Osmotically inducible protein C, here from the Bacteroidota/Chlorobiota group, belongs to a bacterial family known for detoxifying peroxides. The site considered here is mostly helical, and it mixes hydrophobic and polar side chains with several lysines.

Target sequence: MKVNIERLDDAFHMRASNENGNTIEMDTSASHGGSGQGVSPMQLLLAGVGGCSAIDIISILKKQKQPLGKFTIEVDGSRVDATPSVFEKIKVTYRLHGDLDENKVRKAIDLSVEKYCSVSKMLEKTAEIETAFEIIRD

The binder is a nanobody of 118 residues, with this starting sequence: QVKLEESGGGLVQAGGSLRLSCAASGSIDSIVEMGWFRQAPGKEREFVADILLFDDGQYYADSVKGRFTIYRDNYKNTVYLQMNSLKPEDTAVYYCNAEDISAGLLYWGQGTQVTVSS

A model of the two together, with the target as the first chain:
């Protein structure tokens, strides 16, 4: 598995691409000399936890015959007051739309975060990962 | 790699019973679903039953509901298909399958023949 990263300006605006040409843009904040034209590298780790677990949850719910509609995820990371300032706690909140069984949703989330999600299994070695969810029945 | 080994097929009279077994071995930690498909001569392979390994959820084709039961051994990677009240229409090669959590990663057994005589 490879990604290529290219600097796009004379500062910190970067583009990562995979072998298929799909891209994500990175930058840093104005207070660190960036232009705010992408997510930060630390934010990519949060997106990785949310995205990796989402893929598992969607697959498991489909196998459980659950009618998942809209699906959004908030990932909030707290960092230590140290150098380097690593994540000490990551909270992942899943918001799932549909007539879903609460126990099946809980099972899907737990299976992903505790067993299948490689990103969460990597990050849990240095950060506490907490999950919460809300089922939204429209 | 995941390997699937079926057993338990054979010849049986209509109204009789058979129990098929499917043992999974190899890199099985990501297998979340095991099940059975069948293929009669000149027909396409059709779904029979499956079981979700993480919550034991069971699903059946309409043609076998109430006659067939899928279940597994909690301490072995083996799934069973108990087939009761067999009909000549159940005559087919029965294939075990396993699905990885990643959609599209499917593993198949070699198949076991079930023949139901009238």

Numbering runs sequentially along each chain and follows no antibody scheme. Nothing here is measured: structures and outcomes alike are computed predictions.

In the starting model, binder residues V32, L52 and E99 lie against target K63, which forms salt bridges with binder E33 and E99. Binder F54 and I101 both rest on target I60. Each candidate is built from, and compared with, the parent sequence, meaning the best design so far.

## Candidate 1: D29→P and D100→W

Within the binder, the D29→P and D100→W replacements decrease predicted affinity for the target. In the parent, D29 in CDR1 grazes target K115 and Y116, and D100 in CDR3 grazes target K63. The candidate cannot be placed reliably on the target. Such light contacts do not explain the loss, though proline restricts the backbone and tryptophan adds bulk, so either might disturb a loop.

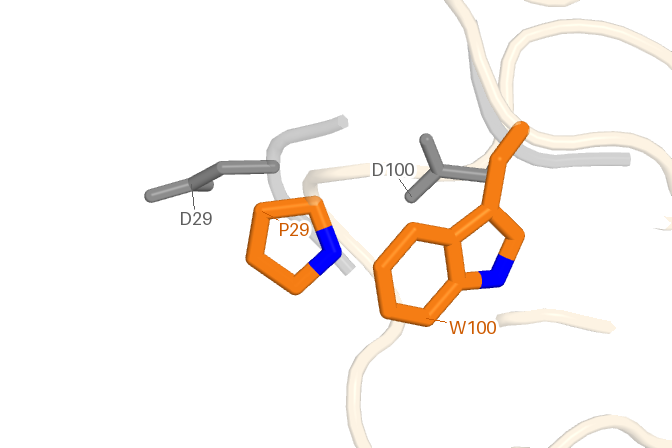
D29→P and D100→W, with old side chains gray and new ones orange; target residues, blue in close-ups, are too distant to appear here. Throughout, dashed lines are the polar contacts of just the one model drawn; the text goes by what most predictions agree on, which may be fewer bonds.

## Candidate 2: F54→L, Y59→V and I101→P

Applied to this binder, F54→L, Y59→V and I101→P are predicted to be highly detrimental to binding. In the parent's CDR2, F54 covers target I60, Q64 and L111 and Y59 meets target K65, while I101 in CDR3 spans target I60 and Y116. No dependable pose emerges for the candidate. Shrinking all three side chains plausibly removes too much packing surface.

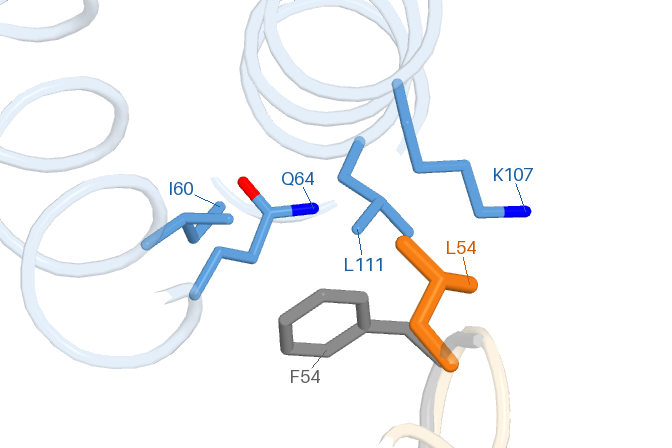
F54→L laid onto the parent's pose, beside target I60, Q64, K107 and L111.

## Candidate 3: V32→M, E33→S and Y59→H

The combination of V32→M, E33→S and Y59→H is likely an improvement in modelled binding. In CDR1, V32 touches target K63 and Y116, whereas the longer M32 lies along target S59, I60 and K63. Binder S33 hydrogen-bonds to target K63 where E33 makes a salt bridge, and binder D50 picks up a salt bridge to that lysine. Binder H59 keeps the contact with target K65.

Flexible methionine may fit the helix surface better, but its share of the gain is not isolated. All three replacements enter the parent sequence.

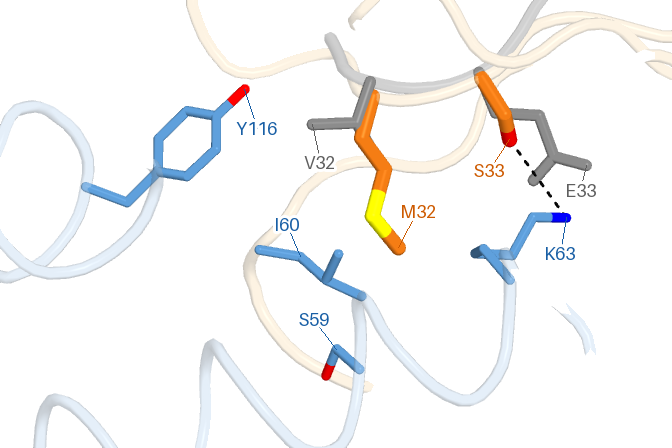
V32→M and E33→S with target S59, I60, K63 and Y116.

## Candidate 4: S33→K and I101→L

S33→K and I101→L, applied together, yield a binder predicted to be looser. Binder K33 makes no lasting target contact, and target K63 loses both its hydrogen bond from position 33 and its salt bridge with binder D50. Binder L101 keeps isoleucine's contacts with target D56, I60 and Y116 and adds a backbone hydrogen bond to target S59. Binder M32 shifts from target S59 to Y116, which also gains a backbone hydrogen bond with binder D29.

A positive charge beside target K63 is the probable liability. Neither replacement is kept.

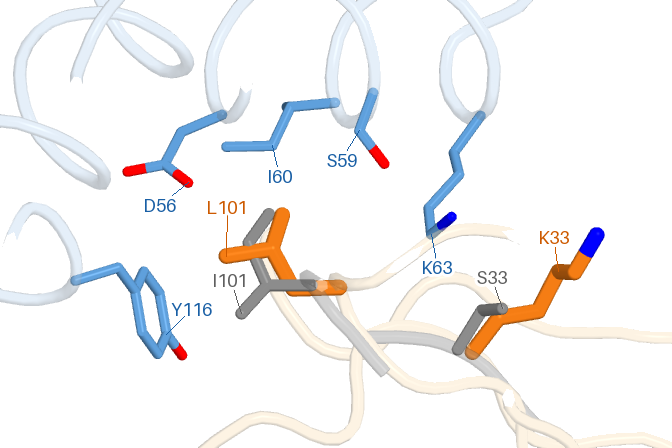
I101→L and S33→K with target D56, S59, I60, K63 and Y116.

## Candidate 5: G57→E and E99→D

The predicted binding verdict for G57→E with E99→D: improved. G57 in CDR2 has no stable partner, but E57 reaches target K104 and forms a salt bridge. In CDR3, the shorter D99 preserves the packing and salt bridge with target K63. Binder S30 now settles on target Y116 and binder S33 on target K63, while binder D50 loses its salt bridge.

Pairing another target lysine with an acid is a reasonable explanation, although D99 may also contribute. Both replacements are carried forward.

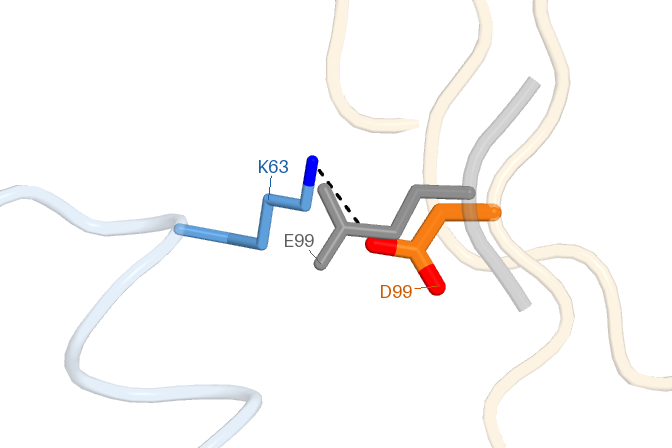
E99→D beside target K63.

## Candidate 6: S30→R and F54→M

Within the binder, S30→R and F54→M lower the computed affinity. S30 in CDR1 sits against target Y116, which R30 only brushes. Binder M54 reaches the same target residues as phenylalanine: I60, Q64, K107 and L111. Target K63 regains its salt bridge with binder D50 but loses packing from binder S33.

Arginine may be too large here, or methionine may fill the patch less well than a flat ring. The parent sequence stands.

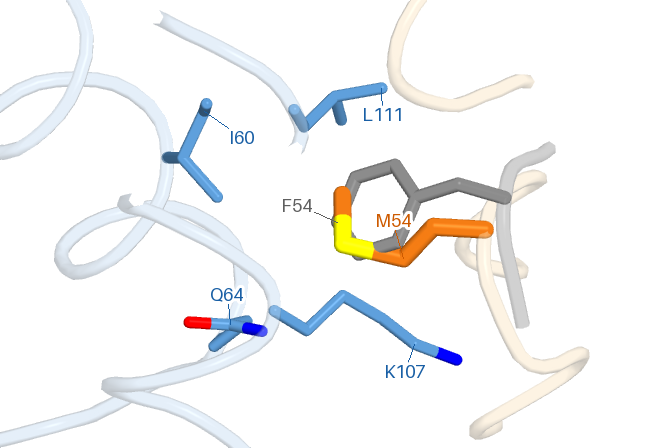
F54→M among target I60, Q64, K107 and L111.

## Candidate 7: D50→R and D99→L

Applied to this binder, D50→R and D99→L are predicted to harm binding severely. In the parent, D50 in CDR2 lies at the fringe of target K63, and D99 forms a salt bridge with it. The candidate has no trustworthy bound arrangement. Removing two acids and adding a positive charge probably makes this region inhospitable to the target lysine.

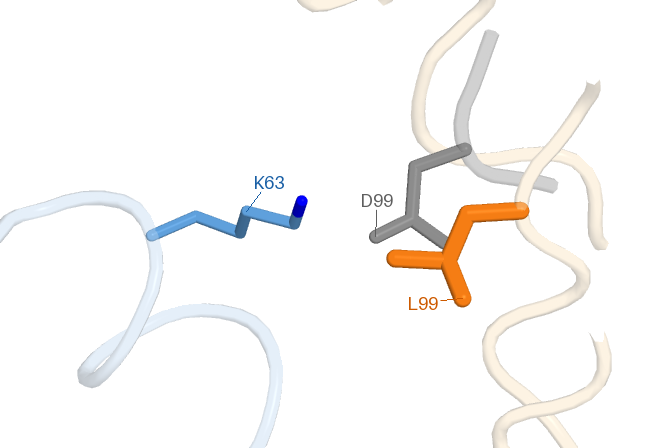
D99→L beside target K63.

## Candidate 8: M32→L and I101→L

M32→L with I101→L is likely a wash for predicted binding. Binder L32 retains target I60 and K63 and trades S59 for Y116. Binder L101 meets target D56, I60 and Y116, just as isoleucine does, and binder S30 exchanges packing on target Y116 for a backbone hydrogen bond. Similar hydrophobic side chains appear to do similar work here, and the parent sequence is retained.

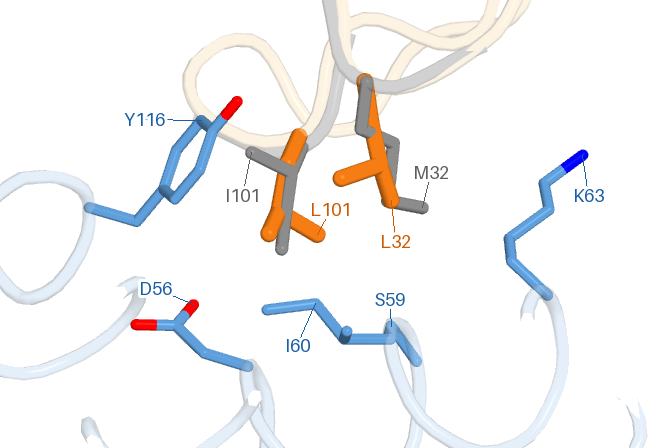
I101→L and M32→L with target D56, S59, I60, K63 and Y116.

## Candidate 9: I31→F and F54→E

I31→F and F54→E yield a binder expected to be far looser. In the parent, I31 in CDR1 scarcely reaches target Y116, while F54 nestles among target I60, Q64, K107 and L111. The candidate's placement is too uncertain to give contacts. Glutamate is the stronger suspect, because burying a charge against isoleucine and leucine is costly even with a lysine nearby.

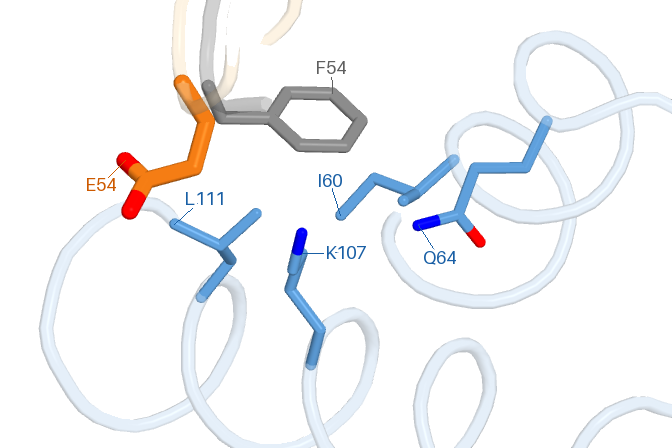
F54→E among target I60, Q64, K107 and L111.

## Candidate 10: D50→R, F54→Q and H59→D

The computed verdict for D50→R, F54→Q and H59→D, all in CDR2: greatly worsened. The parent's D50 is near target K63, its F54 covers the patch around target I60 and L111, and its H59 leans on target K65. No reliable complex is obtained. Arginine may repel target K63, and polar glutamine may cover the patch poorly. Any attraction between binder D59 and target K65 evidently fails to compensate.

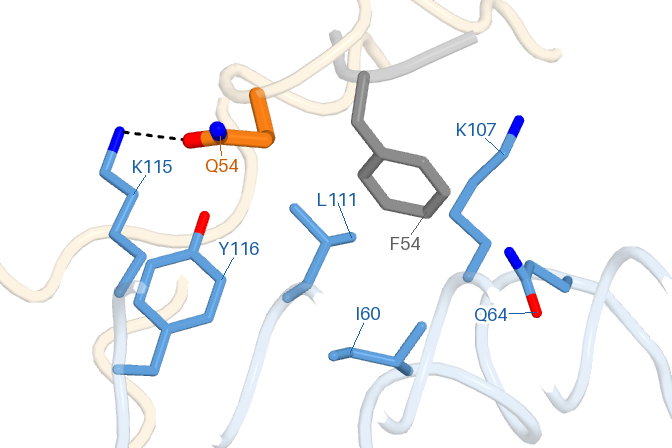
F54→Q with target I60, Q64, K107, L111, K115 and Y116.

## Candidate 11: D29→E, I31→F and E57→D

Within the binder, D29→E, I31→F and E57→D leave predicted affinity about the same. Binder E29 keeps the backbone hydrogen bond to target K115 and adds a salt bridge to it. Binder F31, like isoleucine, only skims target Y116, and binder D57 maintains the salt bridge with target K104. Binder S30 loses its packing on target Y116.

The parent sequence stays. Since F31 is tolerated here, F54→E looks more clearly responsible for the loss in candidate 9.

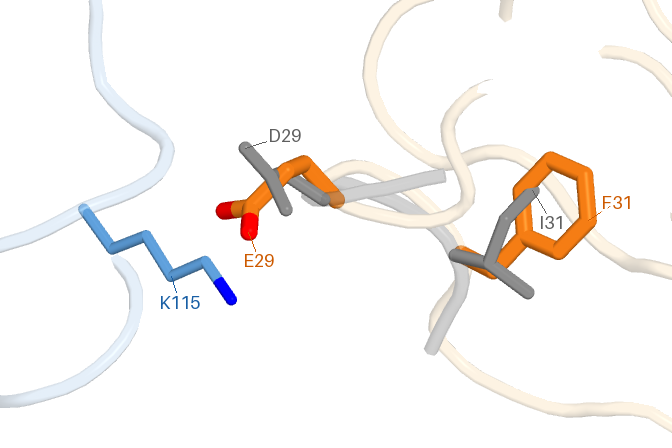
D29→E and I31→F with target K115.

## Candidate 12: S33→N, F54→Y and E57→N

Applied to this binder, S33→N, F54→Y and E57→N are predicted to be strongly detrimental. In the parent, S33 hydrogen-bonds to target K63, F54 occupies the hydrophobic patch, and E57 pairs with target K104. The candidate finds no convincing position on the target. Neutral N57 cannot form a salt bridge, and the other replacements enlarge closely packed side chains, so several causes are possible.

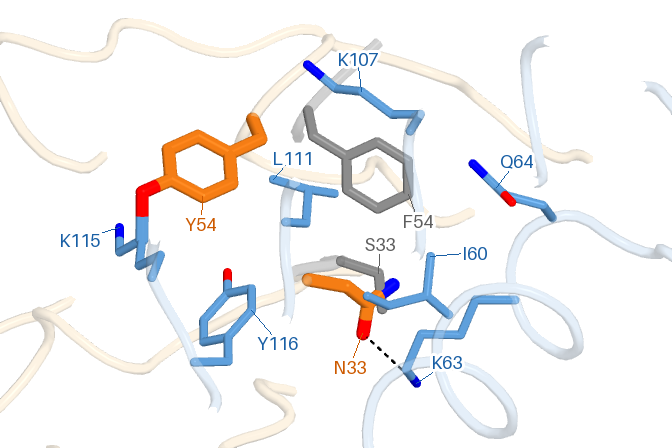
F54→Y and S33→N with target residues including I60, K63, Q64 and L111.

## Candidate 13: S30→N, S33→N and D99→P

The set S30→N, S33→N and D99→P is likely a major setback for modelled binding. Binder P99 loses the salt bridge and hardly reaches target K63. Binder N33 still hydrogen-bonds to that lysine but no longer packs against it, and binder N30 only grazes target Y116.

The disturbance spreads: binder D29 loses its hydrogen bond to target K115, binder I101 leaves target I60, and binder M32 shifts from target S59 to Y116. Exchanging an acid for a rigid proline may be the main cause.

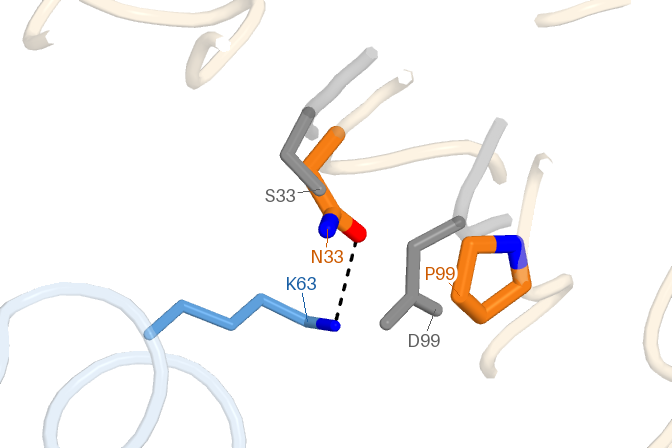
S33→N and D99→P around target K63.

## Candidate 14: D29→P and L52→I

D29→P and L52→I yield a much looser binder in the prediction. Yet binder P29 preserves the backbone hydrogen bond to target K115, and I52 in CDR2 contacts target K63 and Q64 as leucine does. Only the packing of binder S30 on target Y116 disappears, so the contacts do not explain a loss this large. Proline at position 29 also accompanies the loss in candidate 1, but neither candidate tests it alone.

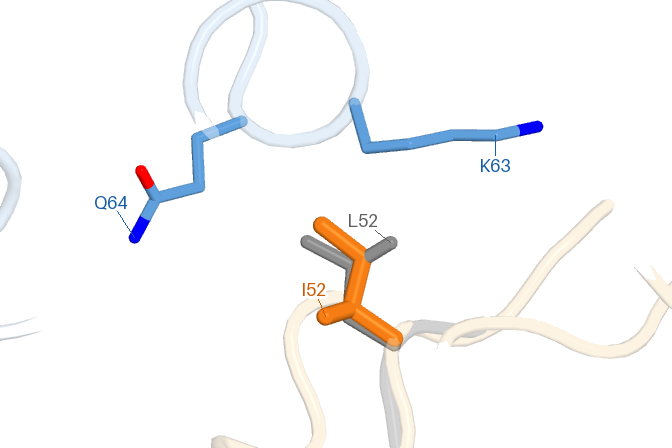
L52→I beside target K63 and Q64.

## Candidate 15: S30→G and I101→L

The predicted binding verdict for S30→G with I101→L: improved. Where binder S30 rests on target Y116, G30 makes a backbone hydrogen bond to it. Binder L101 retains target D56, I60 and Y116. Nearby, binder D29 gains a salt bridge with target K115, and binder S102 comes to lie against target Y116.

Glycine's flexibility may let CDR1 settle more favorably. I101→L has now accompanied a loss, a tie and a gain, so it cannot be credited alone. Both replacements join the parent sequence.

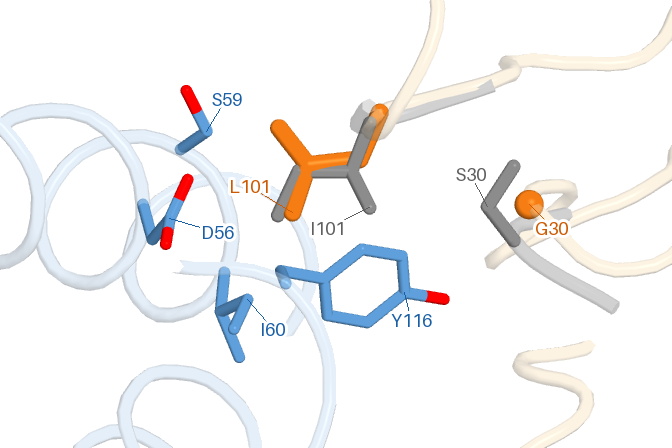
I101→L and S30→G with target D56, S59, I60 and Y116.

## Candidate 16: L52→Q and F54→Y

Within the binder, L52→Q and F54→Y sharply decrease expected affinity. Binder L52 lies against target K63 and Q64, whereas Q52 merely brushes K63. Binder Y54 holds on to target K107 and L111 but lets go of I60 and Q64. Packing is also lost between binder M32 and target S59, and between binder S33 and target K63. Added polarity seems to draw CDR2 away from this helix.

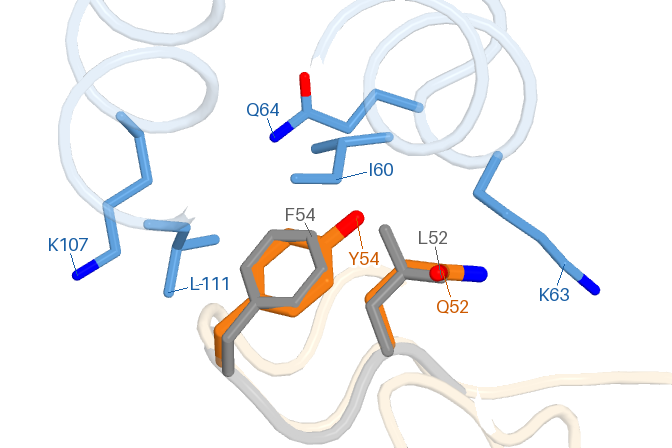
F54→Y and L52→Q with target I60, K63, Q64, K107 and L111.

## Candidate 17: D29→E, L101→F and S102→R

Applied to this binder, D29→E, L101→F and S102→R are predicted to be very damaging to binding. Binder E29 loses aspartate's hydrogen bond and salt bridge to target K115, and binder G30 loses its hydrogen bond to target Y116. In CDR3, F101 keeps target D56 and Y116 but not I60, while R102 gives up target Y116 and finds no steady partner.

Because E29 is tolerated in candidate 11, the bulkier CDR3 residues are the more plausible cause, although the parent differs.

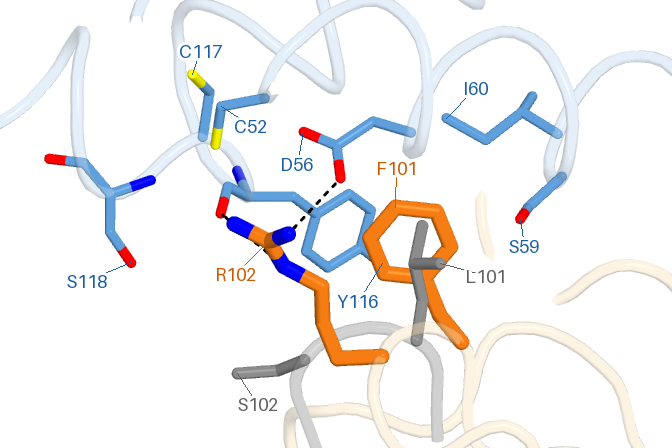
L101→F and S102→R with target residues including D56, S59, I60 and Y116.

## The resulting design

The best design overall is candidate 15, which carries S30→G, V32→M, E33→S, G57→E, Y59→H, E99→D and I101→L. It is predicted to bind far better than the starting design, with moderate confidence in the modelled interface.

Final sequence: QVKLEESGGGLVQAGGSLRLSCAASGSIDGIMSMGWFRQAPGKEREFVADILLFDDEQHYADSVKGRFTIYRDNYKNTVYLQMNSLKPEDTAVYYCNADDLSAGLLYWGQGTQVTVSS

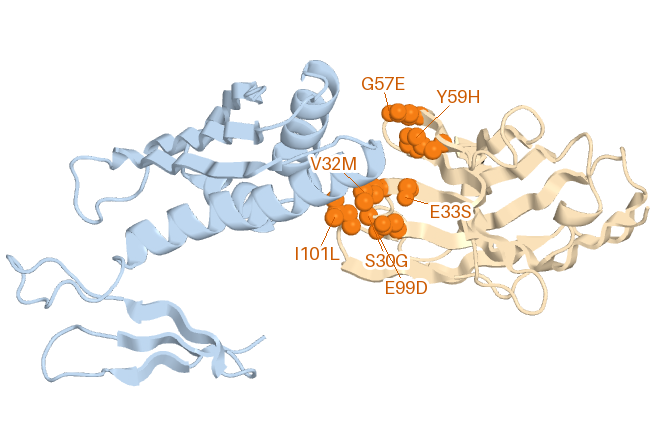
The whole final complex, with the target pale blue, the binder pale orange and side chains that differ from the start as orange spheres.

The predictions favor a hydrophobic center over target I60 and its neighbors. On the binder, this means phenylalanine at 54, leucine at 52, methionine or leucine at 32, and leucine or isoleucine at 101. Every candidate that replaces F54 fares worse, although each carries other replacements too.

Around that center, they favor partners for the target's lysines: an acid at binder position 99 and serine at 33 for K63, an acid at 57 for K104, aspartate at 29 for K115, and a ring such as histidine at 59 against K65. Small binder residues, G30 and S102, suit the space beside target Y116.

With the caution that no replacement is tested singly, the predictions argue against positive charge at binder positions 33 and 50, polar groups at 52 and 54, proline at 29, 99 and 101, and bulky side chains at 30, 101 and 102.